User: The target is a DNA methylase, possibly just one domain: MEPKFECAVQCISVSTDSFTNQSVYEIYLIDGGYFATDNQQNQIGVFRSMNGWDRFLTNNGQTVFKEVTK

The starting nanobody is: EVQLVESGGGLVRAGGSLRLSCAASLRTSGFIIIEMGWFRQDPGKEREFVAAIDRNGGFTSYPDSVKGRFTISKDNARNAVYLQMNNLKPEDTAVYYCAVAAWDYSRGEPSMYWGQGTQVTVSS

Predicted starting complex, target first:
Amino acid sequence: MEPKFECAVQCISVSTDSFTNQSVYEIYLIDGGYFATDNQQNQIGVFRSMNGWDRFLTNNGQTVFKEVTK
Amino acid sequence: EVQLVESGGGLVRAGGSLRLSCAASLRTSGFIIIEMGWFRQDPGKEREFVAAIDRNGGFTSYPDSVKGRFTISKDNARNAVYLQMNNLKPEDTAVYYCAVAAWDYSRGEPSMYWGQGTQVTVSS
Repeated sequence: MEPKFECAVQCISVSTDSFTNQSVYEIYLIDGGYFATDNQQNQIGVFRSMNGWDRFLTNNGQTVFKEVTK
Repeated sequence: EVQLVESGGGLVRAGGSLRLSCAASLRTSGFIIIEMGWFRQDPGKEREFVAAIDRNGGFTSYPDSVKGRFTISKDNARNAVYLQMNNLKPEDTAVYYCAVAAWDYSRGEPSMYWGQGTQVTVSS
């Protein structure tokens, strides 16, 4: 399946090797799953917060993102 | 698999407070609890989001209807989440459900797990 751009998000949690605090990343939909491309160009699984609003988290819970809204 | 046990519900007069607790137990190794939260539901209606807290406790969220009155917190050592409900109103009457998003090696994304619910009734 071809990746489909979903939205841009800002990392709001503490920096890791994969994601830097305050940096903006892109979320893609691939085969029904959401992924963010990290600092090393790896596809990291993410999911939308249970609040159903503007937050995403990495599947391991280490990184929290906020959707960049217009 | 994750099992959730809620407690702390009951009957309280308007303006009162209650504290809900939820303990999560992991039945198999390899599960990671990523986000914990609370939902509530009246009969015949859809569940309404009430509060969430991320794994590290740094990021909470609440709808406007409870913001400033309800506070979610967690105890990582016990895999427990709490909901402090202050200045309760009759419209807060509902069954409150504990919810957990947990990730398992065998899955590509986290799964949602639910408690059986605890009744909160706020009388005028």

Where do they meet?

Advisor: Structures and binding effects here are all computed, not measured. Numbering is sequential along each chain, without an antibody scheme. The nanobody's framework and CDR loops meet target strand residues including Phe47 and Val64, plus loops around Ile12, Met50 and Asn59. Each candidate is compared with the parent sequence, the best so far.

User: What does G37P+M112L do? Binder Gly37 grazes target Met50, and Met112 rests against it.

Advisor: Predicted affinity is much lower, and no reliable pose emerges. Proline may distort the backbone, though either change could be responsible.

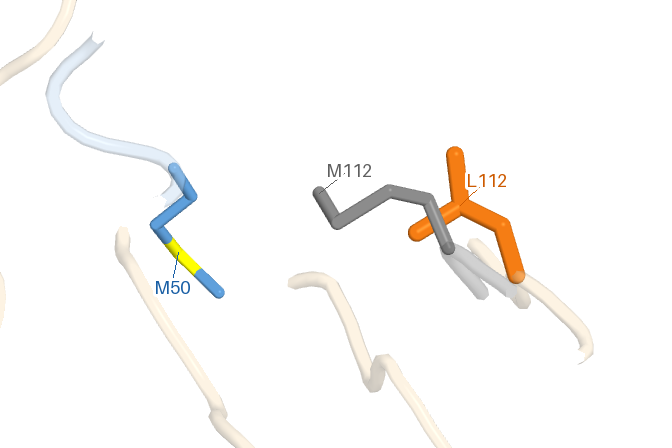
M112L overlaid on the parent pose beside target Met50, with the old side chain gray, the new orange and the target blue. Throughout, dashed lines are the polar contacts of just the one model drawn; the discussion ignores those that don't recur across predictions.

User: And E35L+F59V+V100I? Binder Glu35 hydrogen-bonds to target Ser49 and the Met50 backbone, Phe59 covers target Ile12, Ser13 and Val64, and Val100 brushes Met50.

Advisor: This is predicted to be very harmful. The pose is uncertain, but leucine's side chain cannot make glutamate's hydrogen bonds.

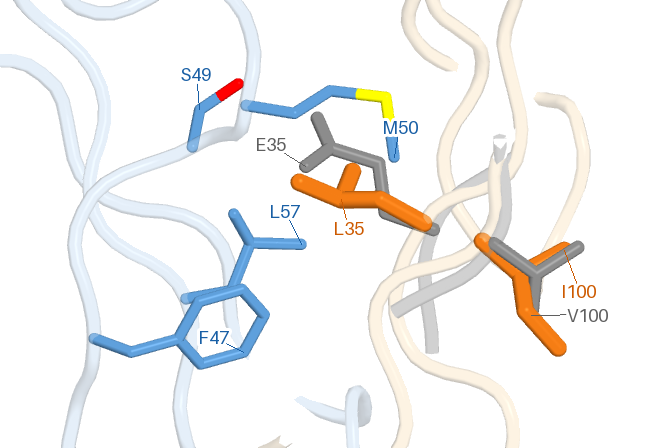
E35L and V100I overlaid near target Ser49 and Met50.

User: What about G37D+V100L+G108A? Binder Gly37 and Val100 skim target Met50, while Gly108's backbone bonds to target Asn59.

Advisor: Predicted affinity drops steeply, with no dependable pose. Either glycine may occupy a spot with little room for a side chain.

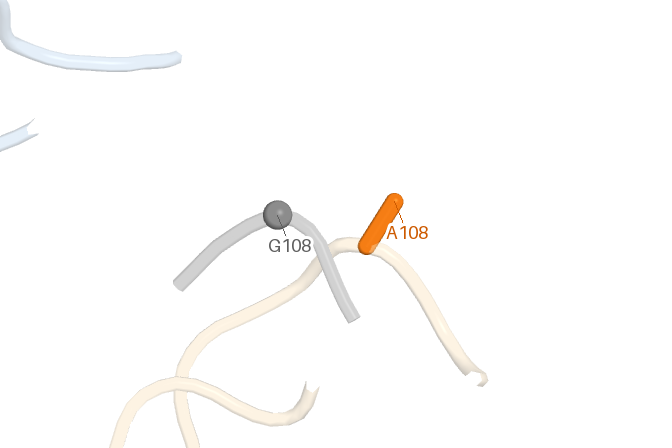
G108A overlaid on the parent pose.

User: How does F59V+P110A+M112D fare? Besides Phe59's patch, this involves binder Pro110, against target Phe47 and Asn59, and Met112, against target Met50.

Advisor: Predicted affinity is lower. Val59 misses target Ser13, Ala110 misses Asn59, Asp112 has no stable partner, and Gly108's bond disappears. Reduced nonpolar coverage probably contributes.

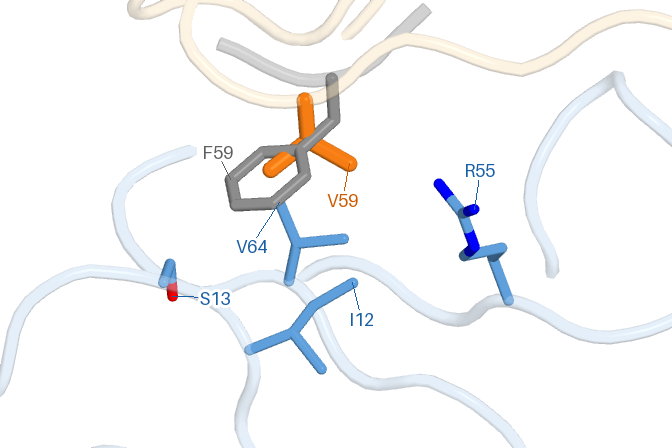
F59V with target Ile12, Ser13 and Val64.

User: And G37S+F59W, at the binder glycine near target Met50 and the ring over Ile12, Ser13 and Val64?

Advisor: The pair is predicted to be very harmful. No convincing pose forms; added bulk at either position could be the cause.

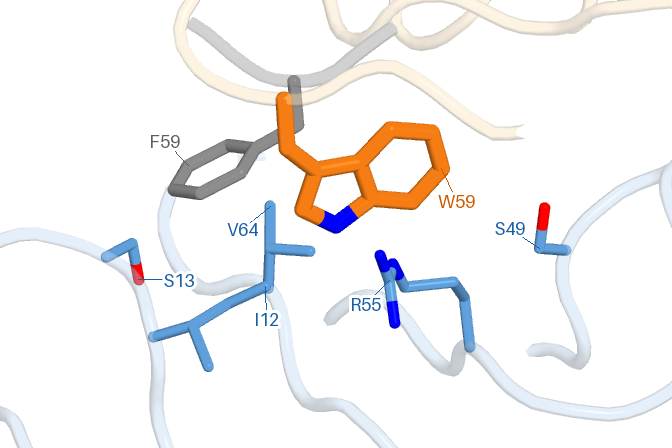
F59W with target Ile12, Ser13 and Val64.

User: E35L+P110F replaces the binder's partner for target Ser49 and Met50, and its proline against Phe47 and Asn59. What happens?

Advisor: Predicted affinity is far lower, without a trustworthy pose. Losing Glu35's bonds is again a suspect, alongside the bulky new ring.

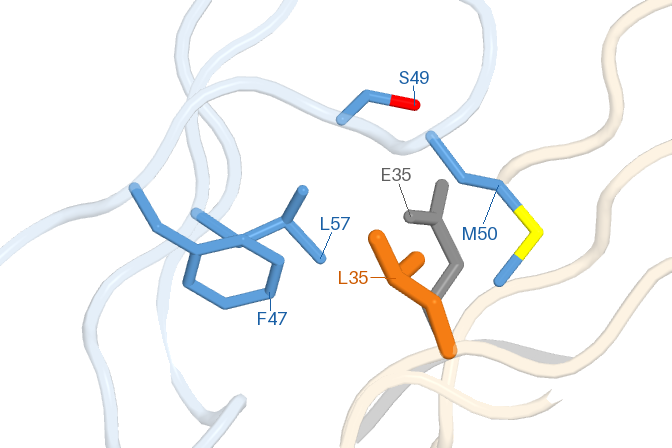
E35L overlaid near target Ser49 and Met50.

User: What about I32H+F59W+P110L? Binder Ile32 just reaches target Asn60; Phe59 and Pro110 hold the patches described.

Advisor: It is predicted to be harmful. His32 and Trp59 bond to the backbones of target Asn60 and Ile12, respectively. However, Leu110 misses target Asn59, binder Arg55 and Gly108 lose hydrogen bonds, and Ala101 leaves target Phe47. Those losses may outweigh the gains.

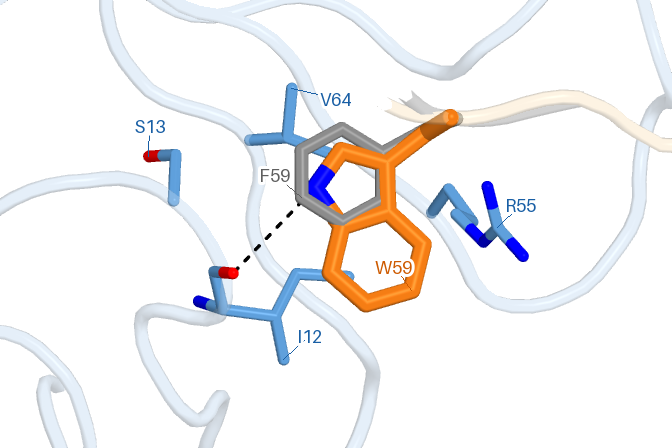
F59W with target Ile12, Arg55 and Val64.

User: And G57E+W103Y+P110V? Binder Gly57 has no regular partner, Trp103 touches target Asn59, and Pro110 touches Phe47 and Asn59.

Advisor: Predicted affinity is higher, making this the parent sequence. Glu57 meets target Ser13 and bonds to the Val14 backbone, while Tyr103 and Val110 retain their predecessors' partners. Binder Arg55 and Gly108 lose their hydrogen bonds. Glutamate's new foothold may compensate, though no change is isolated.

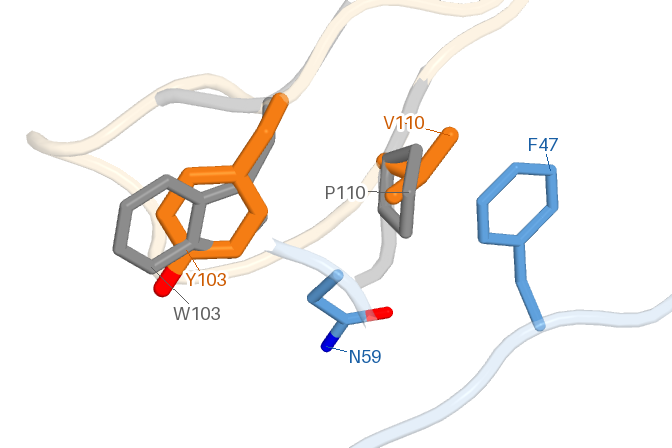
P110V and W103Y with target Phe47 and Asn59.

User: What does N56W+Y103S do? Binder Asn56 lightly touches target Gly61 and Gln62, and Tyr103 lies against Asn59.

Advisor: It is predicted to be harmless, with no clear gain, so the parent sequence stays. Trp56 only grazes target Gly61. Ser103 bonds to the target Asn59 backbone and Gly108's bond returns, perhaps offsetting the lost ring.

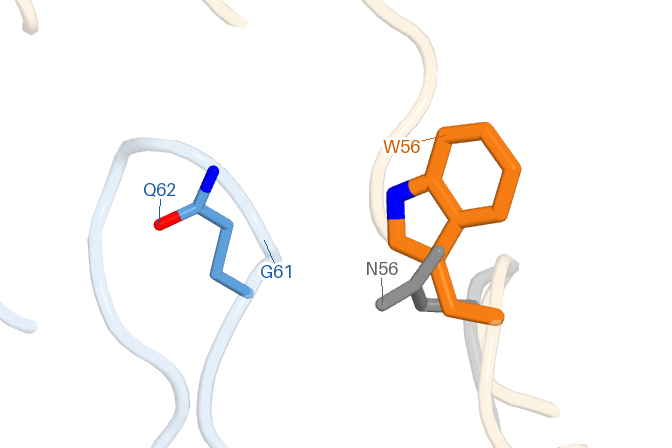
N56W with target Gly61 and Gln62.

User: And F59L+S61G? Binder Phe59 covers target Ile12, Ser13 and Val64, and Ser61 hydrogen-bonds to target Asn51.

Advisor: Predicted affinity falls sharply. Leu59 misses target Ser13, Gly61 loses the bond, and binder Ile34 and Pro63 leave target Asn59 and Trp53, respectively. Trimming neighboring side chains probably loosens this face.

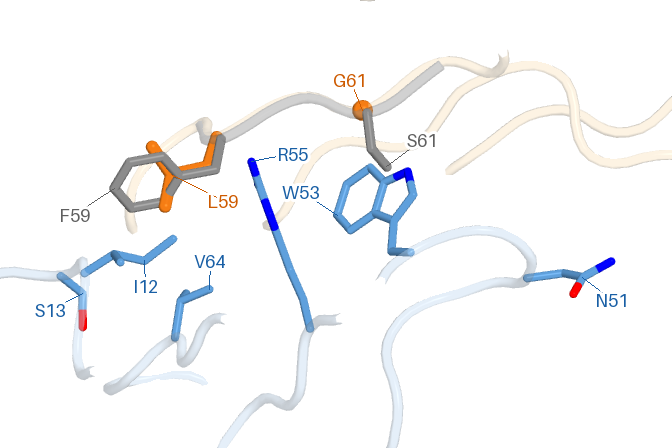
F59L and S61G with target Ile12, Asn51 and Val64.

User: How about I34V+G37D? Binder Ile34 contacts target Phe47, Asn59 and Gly61; Gly37 borders Met50.

Advisor: The candidate is predicted to be very harmful, and its pose is unresolved. A charge beside nonpolar Met50 could be costly.

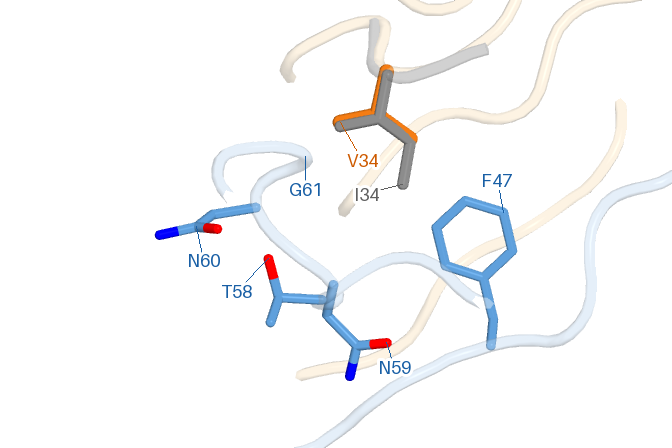
I34V with target Phe47, Asn59 and Gly61.

User: And E35D+Y103Q, altering the binder's bonds to target Ser49 and Met50 and its ring against Asn59?

Advisor: Predicted affinity is much lower, with no credible pose. Aspartate keeps the charge but may be too short for those bonds; glutamine's share is unknown.

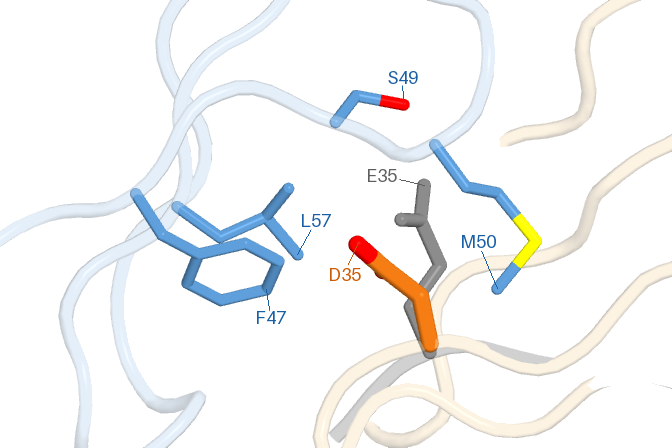
E35D overlaid near target Ser49 and Met50.

User: What about A52Y+F59W+Y103F? Binder Ala52 sits against target Met50, Phe59 over Ile12, Ser13 and Val64, and Tyr103 against Asn59.

Advisor: Together they are predicted to be very harmful. No pose is reliable, but tyrosine could plausibly crowd Met50.

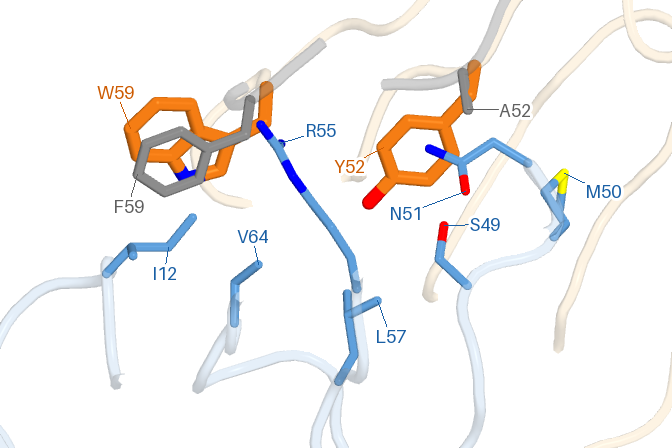
F59W and A52Y with target Ile12, Met50 and Val64.

User: And N56D+F59L+A99I? Binder Asn56 skims target Gly61 and Gln62, Phe59 holds its usual patch, and Ala99 touches Met50.

Advisor: Here too, predicted affinity is far lower and the pose unsettled. Losing Phe59's ring or crowding target Met50 might explain it.

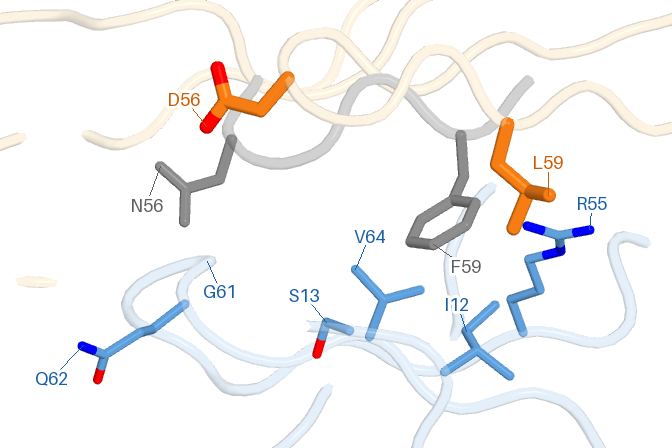
F59L and N56D with target Ile12, Gly61 and Val64.

User: What does I34V+N56Y do? Binder Ile34 contacts target Phe47, Asn59 and Gly61, while Asn56 brushes Gly61 and Gln62.

Advisor: It is predicted to be helpful and becomes the parent sequence. Tyr56 lies against target Gly61 and Gln62, and Val34 trades Asn59 for Asn60. Tyr103 also reaches Asn60, and Gly108's bond returns. The pair probably fits this target loop more closely. Valine's tolerance here points to G37D in the earlier pairing.

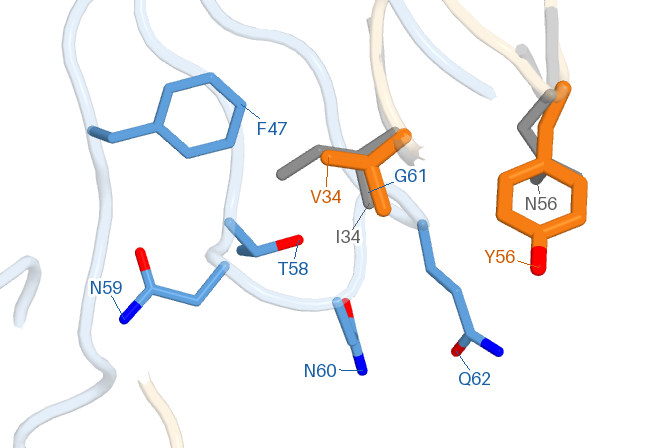
I34V and N56Y with target Phe47, Asn60, Gly61 and Gln62.

User: And E35I+F59L+T60E? Binder Glu35 bonds to target Ser49 and Met50, Phe59 covers the Ile12 patch, and Thr60's backbone bonds to target Arg55.

Advisor: Predicted affinity is much lower, with no dependable pose. Isoleucine cannot supply Glu35's bonds, and Phe59's ring is gone too, so T60E is hard to judge.

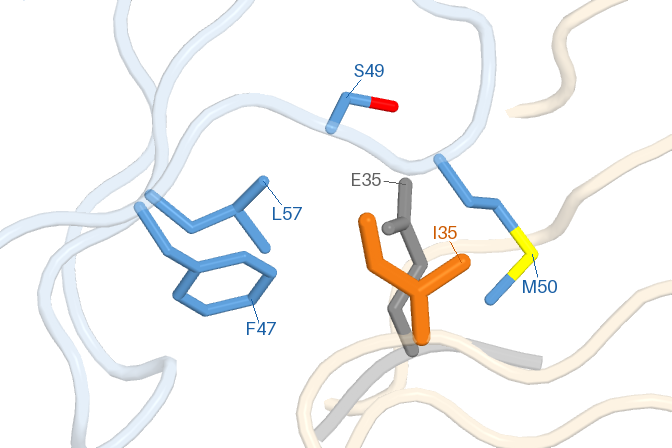
E35I overlaid near target Ser49 and Met50.

User: How about G37S+Y56E+A99L? Binder Gly37 and Ala99 border target Met50, and Tyr56 covers Gly61 and Gln62.

Advisor: This is predicted to be very harmful. None of the new residues holds a lasting contact, and binder Pro63 leaves target Trp53. Extra bulk may dislodge Met50, compounding the loss of tyrosine's surface.

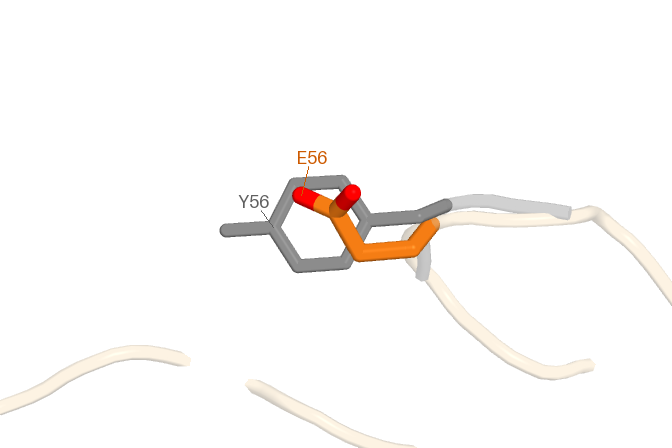
Y56E with the old binder overlaid on the new pose.

User: And V34F+A101S? Binder Val34 contacts target Phe47, Asn60 and Gly61, and Ala101 also touches Phe47.

Advisor: Predicted affinity drops greatly. Phe34 meets target Phe47, Leu57 and Asn59, while Ser101 only grazes Met50. Despite new contacts elsewhere, Tyr103 leaves target Asn60, and Gly108 and Val110 lose Asn59. The larger ring may displace CDR3.

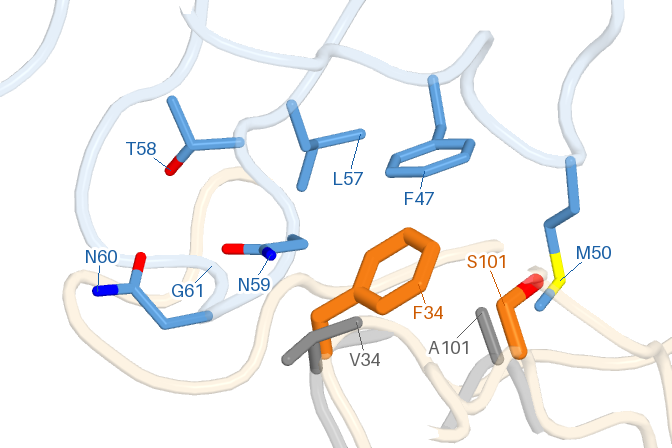
V34F and A101S with target Phe47, Leu57 and Asn59.

User: Which design comes out best?

Advisor: The one carrying I34V+N56Y+G57E+W103Y+P110V, with a confidently modelled interface and much higher predicted affinity than the start: EVQLVESGGGLVRAGGSLRLSCAASLRTSGFIIVEMGWFRQDPGKEREFVAAIDRYEGFTSYPDSVKGRFTISKDNARNAVYLQMNNLKPEDTAVYYCAVAAYDYSRGEVSMYWGQGTQVTVSS

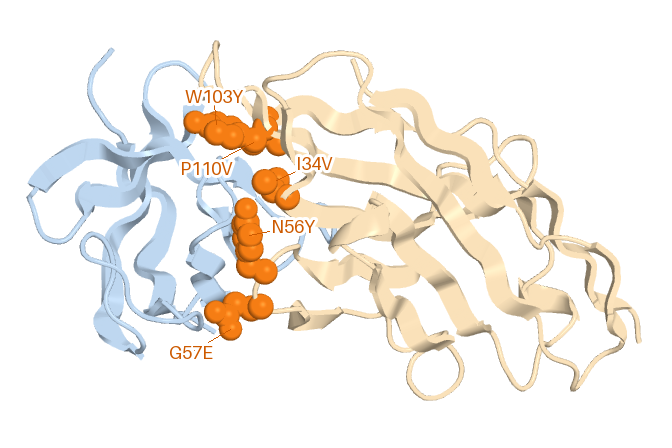
The final complex, target pale blue and binder pale orange, with changed side chains as orange spheres.

User: What does this target want from a binder?

Advisor: The predictions favor enclosing target Met50 with binder Phe39, Phe49 and Met112, keeping Gly37, Ala52 and Ala99 small. They favor Glu35 bonding to target Ser49 and Met50, Ser61 bonding to Asn51, and Phe59 covering Ile12, Ser13 and Val64.

Target Phe47 suits compact nonpolar partners: binder Val34, Ala101 and Val110. At the edges, the predictions favor Glu57 reaching the target Val14 backbone, and Tyr56 and Tyr103 along the target loop from Asn59 to Gln62, though serine appears tolerable at binder position 103.

Avoid replacing binder Glu35, Gly37 or Phe59, or adding bulk around target Met50 and Phe47. Every such candidate has lower predicted affinity, although changes always come in groups, so individual roles remain inferences.